# Editing a minibinder against an archaeal Roadblock/LAMTOR2 protein

The starting design was an 88-residue minibinder that laid a helix and a β-sheet against a Roadblock/LAMTOR2 domain-containing protein from Archaea. None of these binders was made or assayed; all structures and effects on binding are computed predictions.

Target sequence: MADIAAIESILHEIEKDEGVQDAVLVSRSGMHIAGTVPKGAHSETFVAMFAILLGAAETATSELKERLESVVINLENSRVVIINDGPKALFVLHTPRDADVRTLKGSIEKYAARIEEYL

Starting binder sequence: SDFEFAFELFKSVTIEIDDGNLILELILDRVYTDEDGNRVFAFPFVDKETGEILFYLYIYVKDDKITVYLYDADGELLKEREIPLKKQ

The predicted pose of the binder on its target:
């Protein structure tokens, strides 16, 4: 049974401590689990686009008989970094343009372990 | 359309597999309008190291509907999805 409040508290820690502007947890099919999706003029279109790209990446990776580790989407002024949380979920992290993805992937592991207890 | 605006903001999409041993890049190759009036966005998935195309992603947008096709390198359809957009 998912404990959304506990998960959102952990996502807030990520935003606070890792320099992430917004942290969202989604299912591996792209369905929202927890966290605040950034609001904007095109937010629904961006959410749909991210879901399409993620689904394509998961399908492509599965065809190669591999596991998706991360997706990095470079935007003009920012990044969206998608990182494996575990068998059920993925992190979707909206970051500054200059975020160090390698460092972020390393530090996210401790949050993933805590989140899995509440999924 | 909103999708054309969204693609103008994207610089690149990188997919990391197997702890970085395989990296795929999605490169927006073509945007066009087909005979049925769909706006079509074509993205090959390219192995960054070899330049080999491993998959093709096609996104068709018409009115309030998105249809997504993923093909392997040989042109075989792997996945098809239809996604309704919000009413305008």
């Amino acid at each position: 049974m998912a404990d959304i409040a506990a998960i959102e508290s952990i996502l807030h820690e990520i935003e606070k401590d890792e320099g992430v502007q917004d942290a969202v947890l989604v299912s591996r099919s792209g369905m929202h689990i927890a966290g605040t999706v950034p609001k904007g003029a095109h937010s629904e279109t961006f959410v749909a686009m991210f879901a399409i790209l993620l689904g394509a990446a998961e399908t492509a990776t599965s065809e190669l008989k591999e596991r998706l580790e991360s997706v990095v989407i470079n935007l003009e002024n920012s990044r969206v970094v998608i990182i494996n949380d575990g068998p059920k979920a993925l992190f979707v992290l909206h970051t500054p343009r200059d975020a160090d993805v390698r460092t972020l992937k390393g530090s996210i592991e401790k949050y993933a372990a805590r989140i899995e207890e509440y999924l | 359309s909103d999708f054309e605006f969204a693609f103008e903001l994207f610089k690149s999409v990188t997919i990391e597999i197997d702890d970085g041993n395989l990296i795929l890049e999605l490169i927006l190759d073509r945007v066009y309008t087909d005979e049925d009036g769909n706006r079509v966005f074509a993205f090959p998935f390219v192995d960054k190291e070899t330049g080999e195309i491993l998959f093709y992603l096609y996104i068709y947008v018409k009115d309030d509907k998105i249809t997504v096709y993923l093909y392997d390198a040989d042109g075989e359809l792997l996945k098809e999805r239809e996604i309704p957009l919000k009413k305008q």

The binder's first strand, from Lys11 to Glu16, paired through backbone hydrogen bonds with the target strand spanning Glu69 to Asn74. Binder Phe3, Phe7 and Phe10 gathered around target Met49, while the sheet covered a helical face of the target running from Ile52 through Ala56 and Ala60 to Leu64. Each design below was built from the best so far, the incumbent, and compared with it.

## 1. Thr14Glu and Ile66Gly

Binder Thr14 paired with the backbone of target Val72, and Ile66, in the sixth strand, touched target Ile52. The edits were predicted to be tolerated, without an advantage, and were not kept. Glu14 preserved the pairing, which needs no particular side chain. Gly66 gave up its contact, suggesting that its neighbours covered target Ile52 adequately.

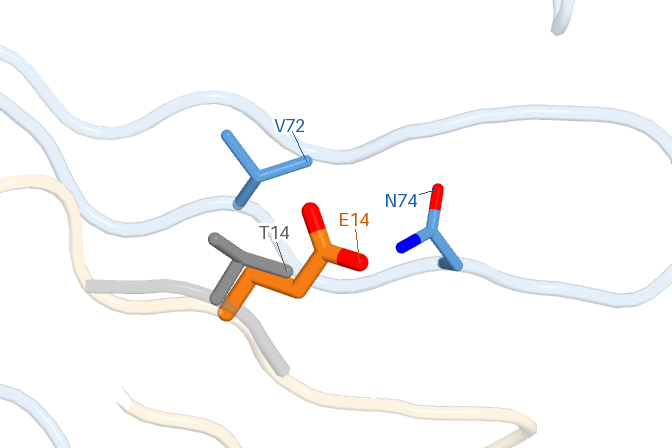
Thr14Glu beside target Val72 and Asn74, with the old side chain gray, the new one orange and target residues blue. In every panel, a dashed line is a polar contact in that particular model; the discussion ignores those that don't recur across predictions.

## 2. Ile15Glu

Ile15, in the binder's pairing strand, rested against target Ala57 and Val71. Glutamate brought a large predicted loss, and the binder could no longer be placed reliably. Burying a charge among nonpolar side chains was the likely cost.

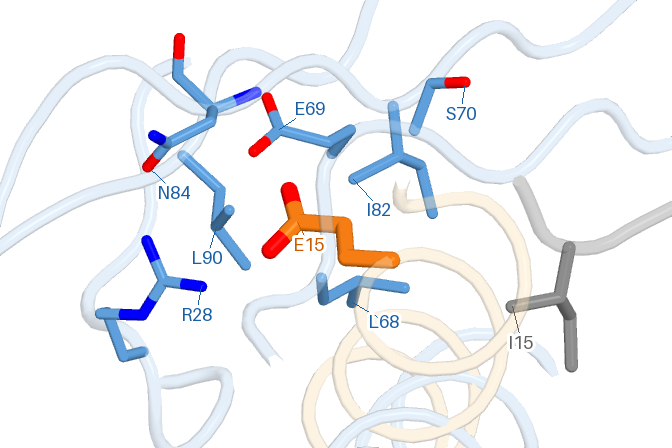
Ile15Glu laid onto the incumbent's pose, with target residues including Leu68, Glu69 and Ser70.

## 3. Ile17Met and Leu78Ala

Binder Ile17 ended the first strand against target Thr61 and Glu66, while Leu78, in the seventh, met target Glu63. The modelled interaction was essentially unchanged, and the incumbent stayed. Met17 also reached target Leu64, and Ala78 still touched Glu63, so neither original side chain appeared essential.

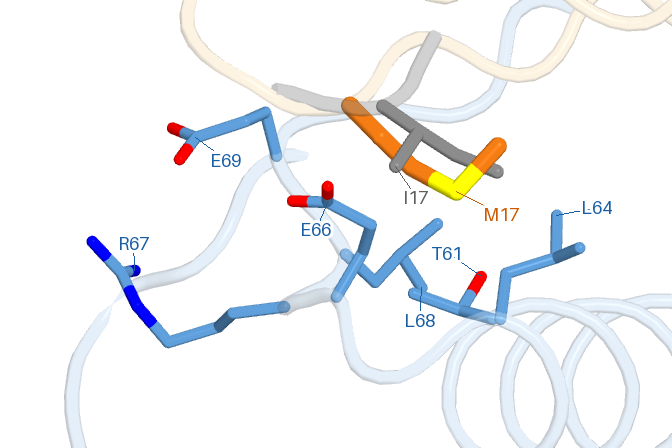
Ile17Met near target Thr61, Leu64 and Glu66.

## 4. Ile17Val and Ile66Arg

These edits shortened binder Ile17, beside target Thr61 and Glu66, and placed a charge where Ile66 met target Ile52. The design came out behind in the prediction. Val17 retained its partners, but Arg66 found no lasting one. Since glycine had been tolerated there, arginine's bulk or charge was a likelier cause than the missing contact, though valine may have contributed.

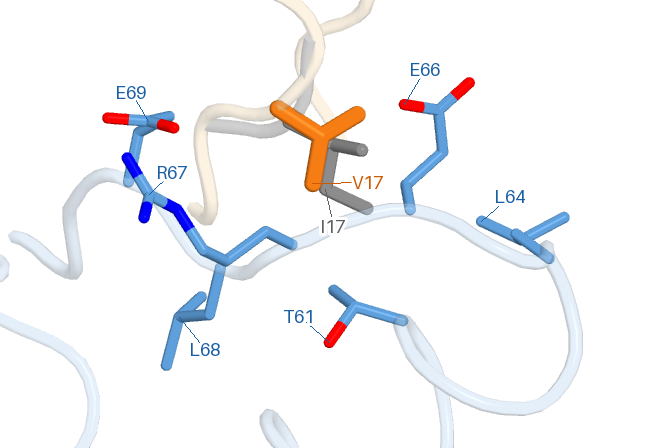
Ile17Val near target Thr61, Leu64 and Glu66.

## 5. Phe55Tyr and Ile59Leu

In the binder's fifth strand, Phe55 covered target Ala60, Glu63 and Leu64, and Ile59 touched target Ile52. The modelled interface deteriorated, and no dependable binding arrangement emerged. An added hydroxyl or a relocated branch could disturb close packing, but the two effects could not be separated.

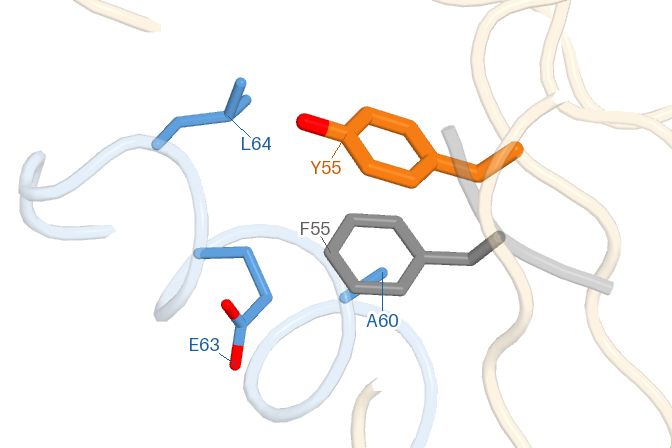
Phe55Tyr with target Ala60, Glu63 and Leu64.

## 6. Ser12Thr and Val68Lys

Binder Ser12 paired with target Asn74, and Val68, in the sixth strand, lay against target Ile52. The result was a predicted loss. Thr12 kept the backbone bond, but Lys68 only grazed target Gly55 and Ala56, and binder Ile83 also left Ile52. Lysine probably disrupted this hydrophobic cluster, although its effect was not isolated.

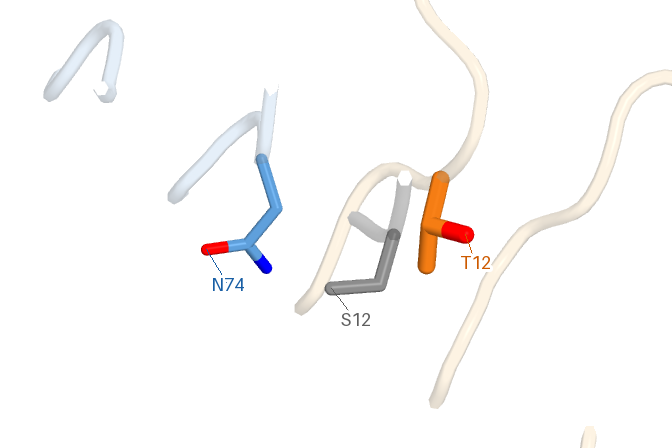
Ser12Thr beside target Asn74.

## 7. Ile15Lys and Leu57Phe

Binder Ile15 faced target Ala57 and Val71, while Leu57, in the fifth strand, covered target Ala56. The modelled interaction became much weaker, with no trustworthy placement of the binder. The larger phenylalanine may have crowded the helix, but losses with either charge at position 15 suggested a need for a nonpolar side chain there.

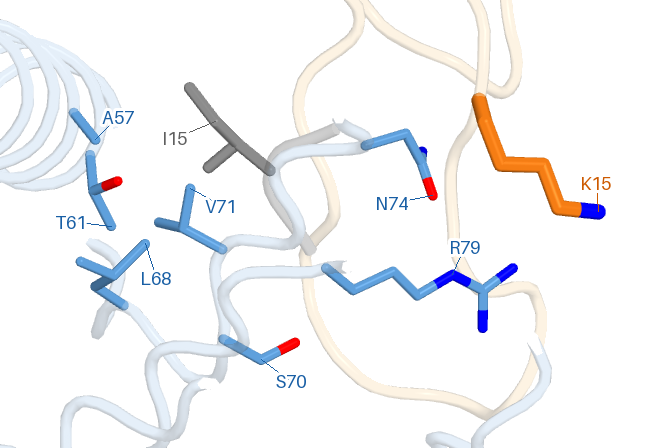
Ile15Lys laid onto the incumbent's pose, with target residues including Ala57, Thr61 and Val71.

## 8. Asp2Ser

Asp2, at the start of the binder's helix, brushed target His42 and Thr45. Serine came out level in the prediction and was not carried forward. It formed a hydrogen bond to target Thr45, perhaps offset by packing lost at binder Phe10 and Lys79.

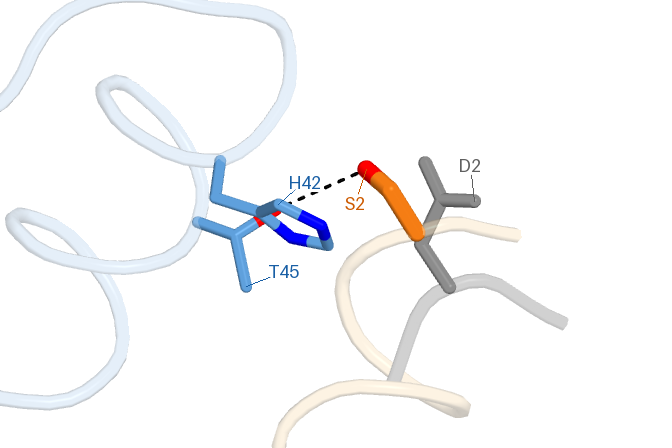
Asp2Ser beside target His42 and Thr45.

## 9. Ser12Thr and Phe55Tyr

Two earlier edits were combined, at binder Ser12, paired with target Asn74, and Phe55, over target Ala60, Glu63 and Leu64. Together they were predicted to be damaging. The binder shifted: Thr12 lost steady contact, Tyr55 only skimmed the helix, and Thr14 came unpaired from target Val72. A new salt bridge from binder Asp19 to target Lys105 apparently could not compensate. Each edit had now appeared in two losses, never alone.

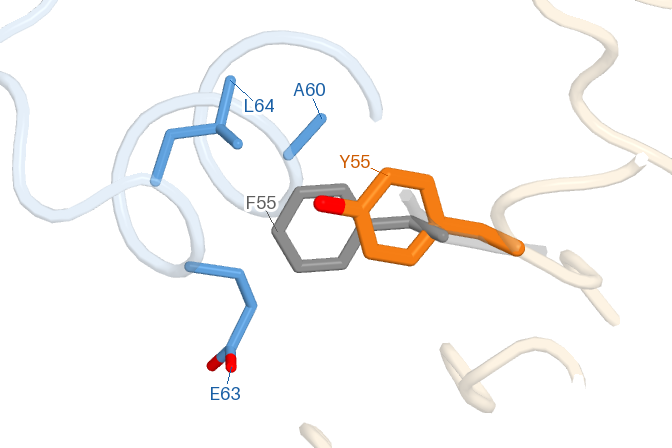
Phe55Tyr with target Ala60, Glu63 and Leu64.

## 10. Ile17Arg and Leu70His

Binder Ile17 touched target Thr61 and Glu66, and Leu70, in the sixth strand, covered target Ala56 and Thr59. This pair fell behind in the prediction. Arg17 made a salt bridge with target Glu66 and His70 a hydrogen bond with Thr59, but binder Phe45 lost target Ala60. Polar groups must shed water to form such bonds, and these may not have repaid that cost.

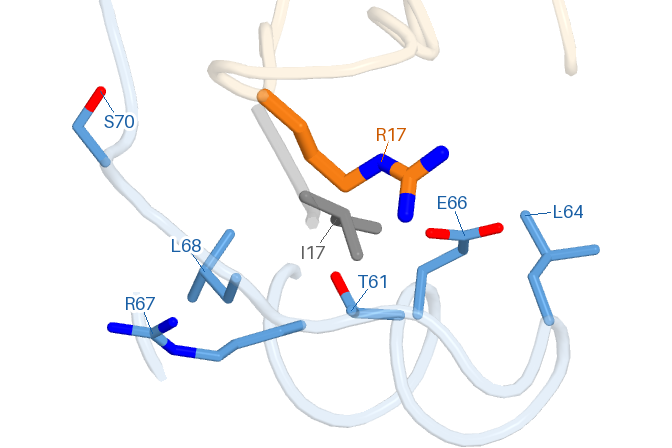
Ile17Arg near target Thr61, Leu64 and Glu66.

## 11. Asp2Pro

Binder Asp2, in glancing contact with target His42 and Thr45, became proline. This gave a predicted gain, and the design became the incumbent. Pro2 rested on target Pro38. Farther away, binder Glu16 gained a salt bridge with target Arg102, and Asp18 a backbone bond with target Arg67. Serine had removed the same charge without benefit, so proline's rigid, nonpolar ring, well suited to a helix's first turn, probably mattered.

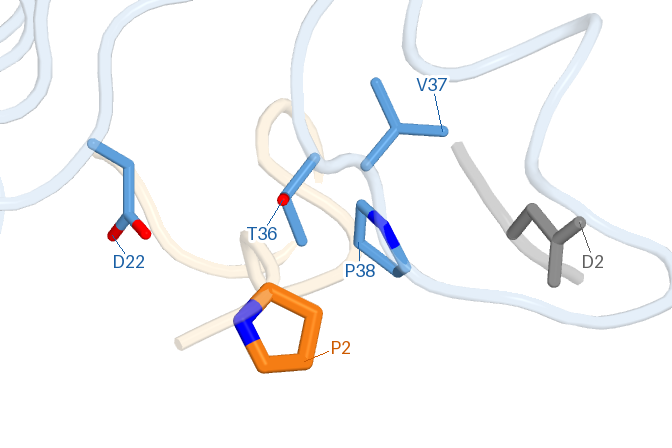
Asp2Pro near target Thr36, Val37 and Pro38, with the old binder laid onto the new pose.

## 12. Glu4Leu and Leu70Arg

In the new incumbent, helix residue Glu4 had no stable partner, and Leu70 touched target Thr59. The modelled interface deteriorated sharply. Leu4 remained unengaged, while Arg70 kept Thr59 and formed a salt bridge with target Glu63. Binder Phe55 lost Glu63, however, and the bonds to target Arg102 disappeared. As with histidine, a polar residue at position 70 seemed to unsettle nearby packing.

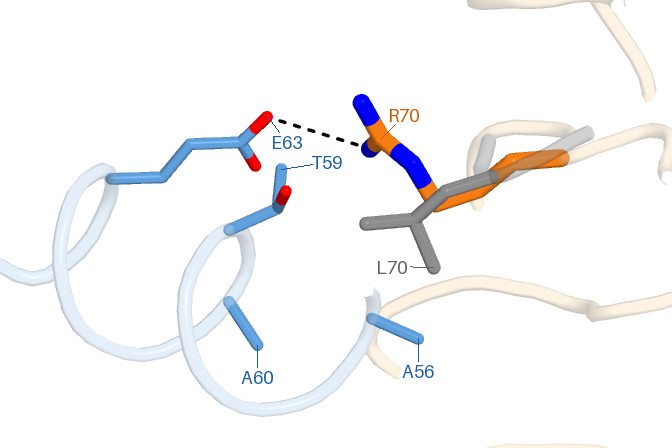
Leu70Arg among target Ala56, Thr59, Ala60 and Glu63.

## 13. Phe7Met and Leu9Thr

On the binder's helix, Phe7 lay against target Met49, and Leu9 grazed target Leu75. The modelled interaction got weaker. Met7 kept the same partner, Thr9 brushed target Phe46, and binder Leu85 and Lys86 lost interactions with target Glu44. Losing the aromatic ring or introducing threonine, a poor helix former, could each have contributed.

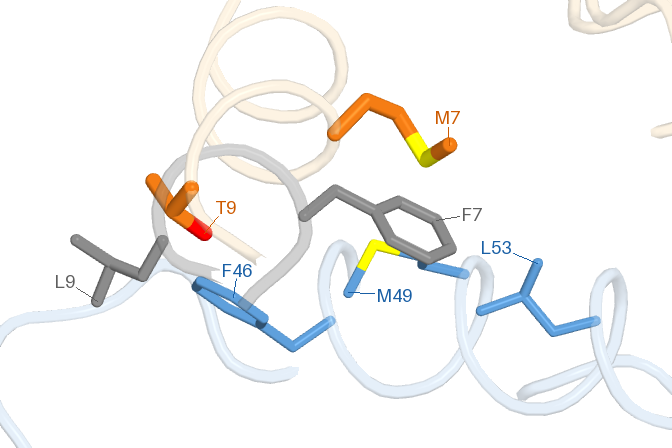
Phe7Met and Leu9Thr near target Phe46, Met49 and Leu53.

## 14. Glu16Ile and Ile17Ala

Binder Glu16 paired with target Glu69 and Ser70 and formed a salt bridge with Arg102, while binder Ile17 touched target Thr61 and Glu66. The design came out ahead in the prediction, and both edits joined Pro2 in the incumbent.

Ile16 gave up the salt bridge but kept the pairing. Ala17 retained target Glu66, and binder Leu22 now reached target Leu64 and Glu66. Isoleucine favors strands and removed a negative charge beside target Glu69, while alanine may have made room for Leu22. Either could explain the gain.

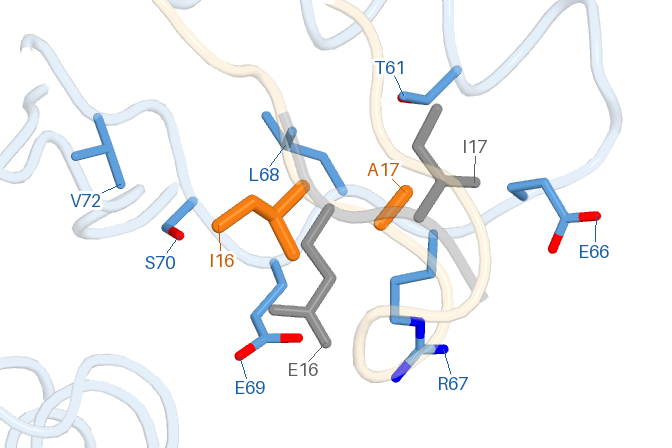
Glu16Ile and Ile17Ala with target residues including Thr61, Glu66, Glu69 and Ser70.

## 15. Lys11Glu and Thr14Lys

In this incumbent, Lys11 had no persistent target contact, and Thr14 paired with target Val72. The modelled interface improved, and both edits were carried forward.

Glu11 bonded to the backbone of target Asn74, lay against Leu75 and Glu76, and formed a salt bridge with Arg97. Binder Lys14 preserved the existing pairing. The charge reversal at position 11 plausibly secured this end of the strand, though it was never examined alone.

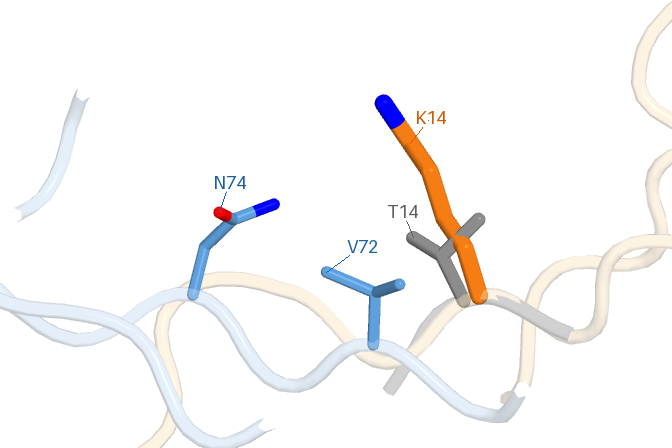
Thr14Lys beside target Val72 and Asn74.

## 16. Ile23Leu and Lys79Phe

Ile23, in the binder's second strand, had no regular target partner, while Lys79, in the seventh, touched target Thr59. A predicted loss followed. Leu23 reached target Thr61, Leu64 and Glu66, and Phe79 moved onto target Gly55, but binder Pro2, Phe3 and Ile16 all lost packing. The new contacts may have come at the expense of fit elsewhere.

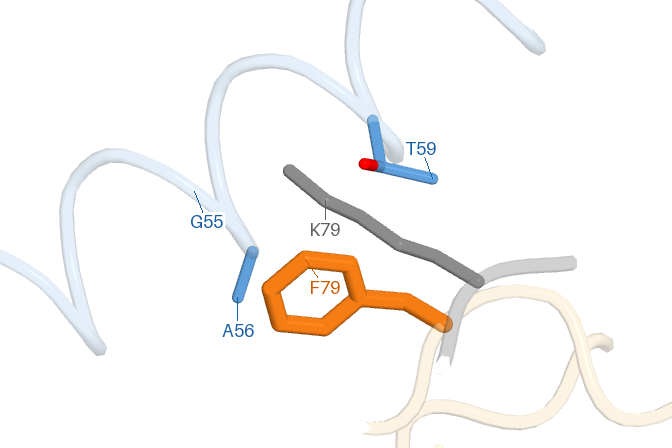
Lys79Phe near target Gly55, Ala56 and Thr59.

## 17. Leu9Met and Lys79Phe

Binder Lys79, on target Thr59, was replaced again, along with Leu9, which skimmed target Asn74 and Leu75. The combination was predicted to be damaging. Met9 stayed peripheral, Phe79 covered target Gly55 and Thr59, and binder Phe3 again lost target Ile52. The recurrence cast suspicion on the bulky ring at position 79 without proving it responsible.

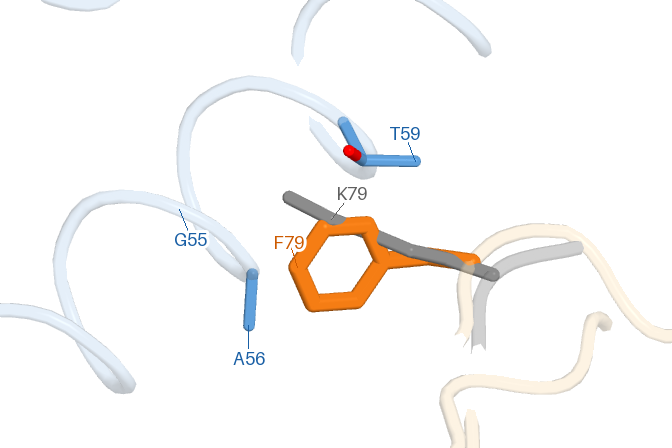
Lys79Phe with target Gly55, Ala56 and Thr59.

## 18. Leu70Glu and Lys79His

Binder Leu70 and Lys79 both leaned on target Thr59. Replacing them put the design far behind in the prediction. Glu70 scarcely reached target Ala56, and His79 held no lasting contact. Histidine, arginine and glutamate at position 70 had all accompanied losses, suggesting a preference for nonpolar packing, although each came with another edit.

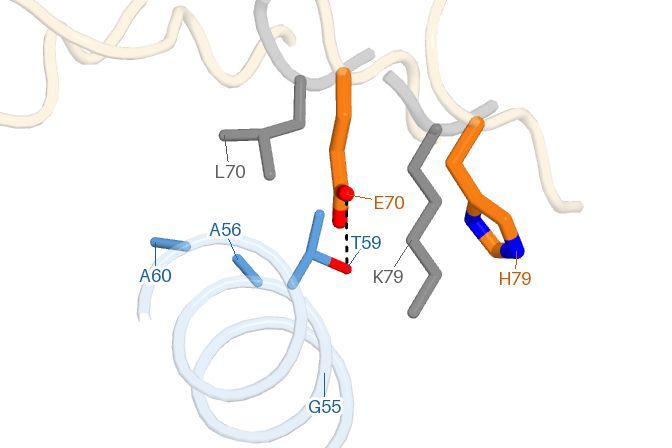
Leu70Glu and Lys79His near target Gly55, Ala56, Thr59 and Ala60.

## 19. Leu9Phe and Ile83Asn

Binder Leu9 lightly touched target Asn74 and Leu75, and Ile83, in the seventh strand, met target Ile52. The predicted loss was large. Phe9 only grazed Leu75, and Asn83 stayed against Ile52, while binder Phe3, Phe10 and Ile16 lost packing. An amide in a hydrophobic cluster was a plausible cause, though every design that replaced Leu9 also fell behind.

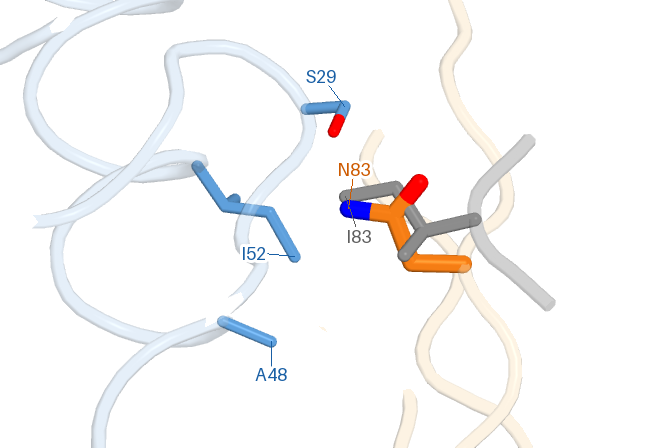
Ile83Asn near target Ser29, Ala48 and Ile52.

## The best design and what the target wants

Design 15 was the best overall, far ahead of the start in the prediction and with a confidently modelled interface. It carried Asp2Pro, Lys11Glu, Thr14Lys, Glu16Ile and Ile17Ala.

Its sequence: SPFEFAFELFESVKIIADDGNLILELILDRVYTDEDGNRVFAFPFVDKETGEILFYLYIYVKDDKITVYLYDADGELLKEREIPLKKQ

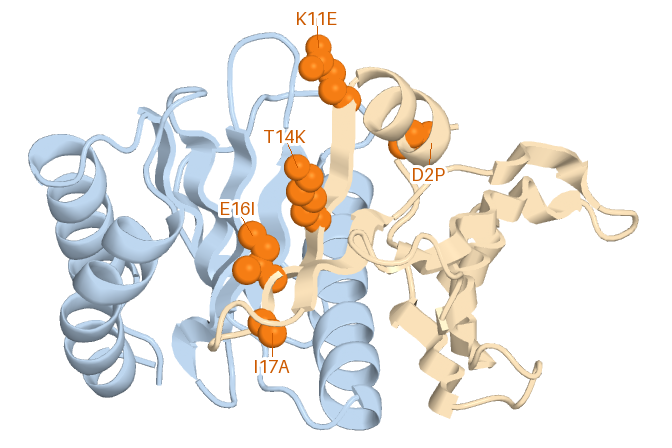
The whole final complex, with the target pale blue, the binder pale orange and side chains that differ from the start as orange spheres.

The predictions favored a binder strand paired along target Glu69 to Asn74, with a hydrophobic Ile15 facing target Ala57. Along that strand they favored Glu11 near target Arg97, introduced together with Lys14, and the combination of Ile16 with a small Ala17. Position 14, which bound through its backbone, accommodated either charge. Proline suited the start of the binder's helix, ending up against target His42 and Thr45.

Over the target's helical face, the favored designs kept nonpolar side chains: binder Phe3, Phe7 and Phe10 around target Met49; binder Ile59, Val68 and Ile83 around target Ile52; and binder Phe55, Leu57 and Leu70 across target Ala56 to Leu64.

The clearest thing to avoid was a charge at binder position 15. Paired edits also argued against polar or charged residues at 68, 70 and 83, arginine at 66, tyrosine at 55, threonine at 12 and aromatic rings at 79. Designs that traded hydrophobic side chains for new salt bridges or hydrogen bonds came out behind in the prediction.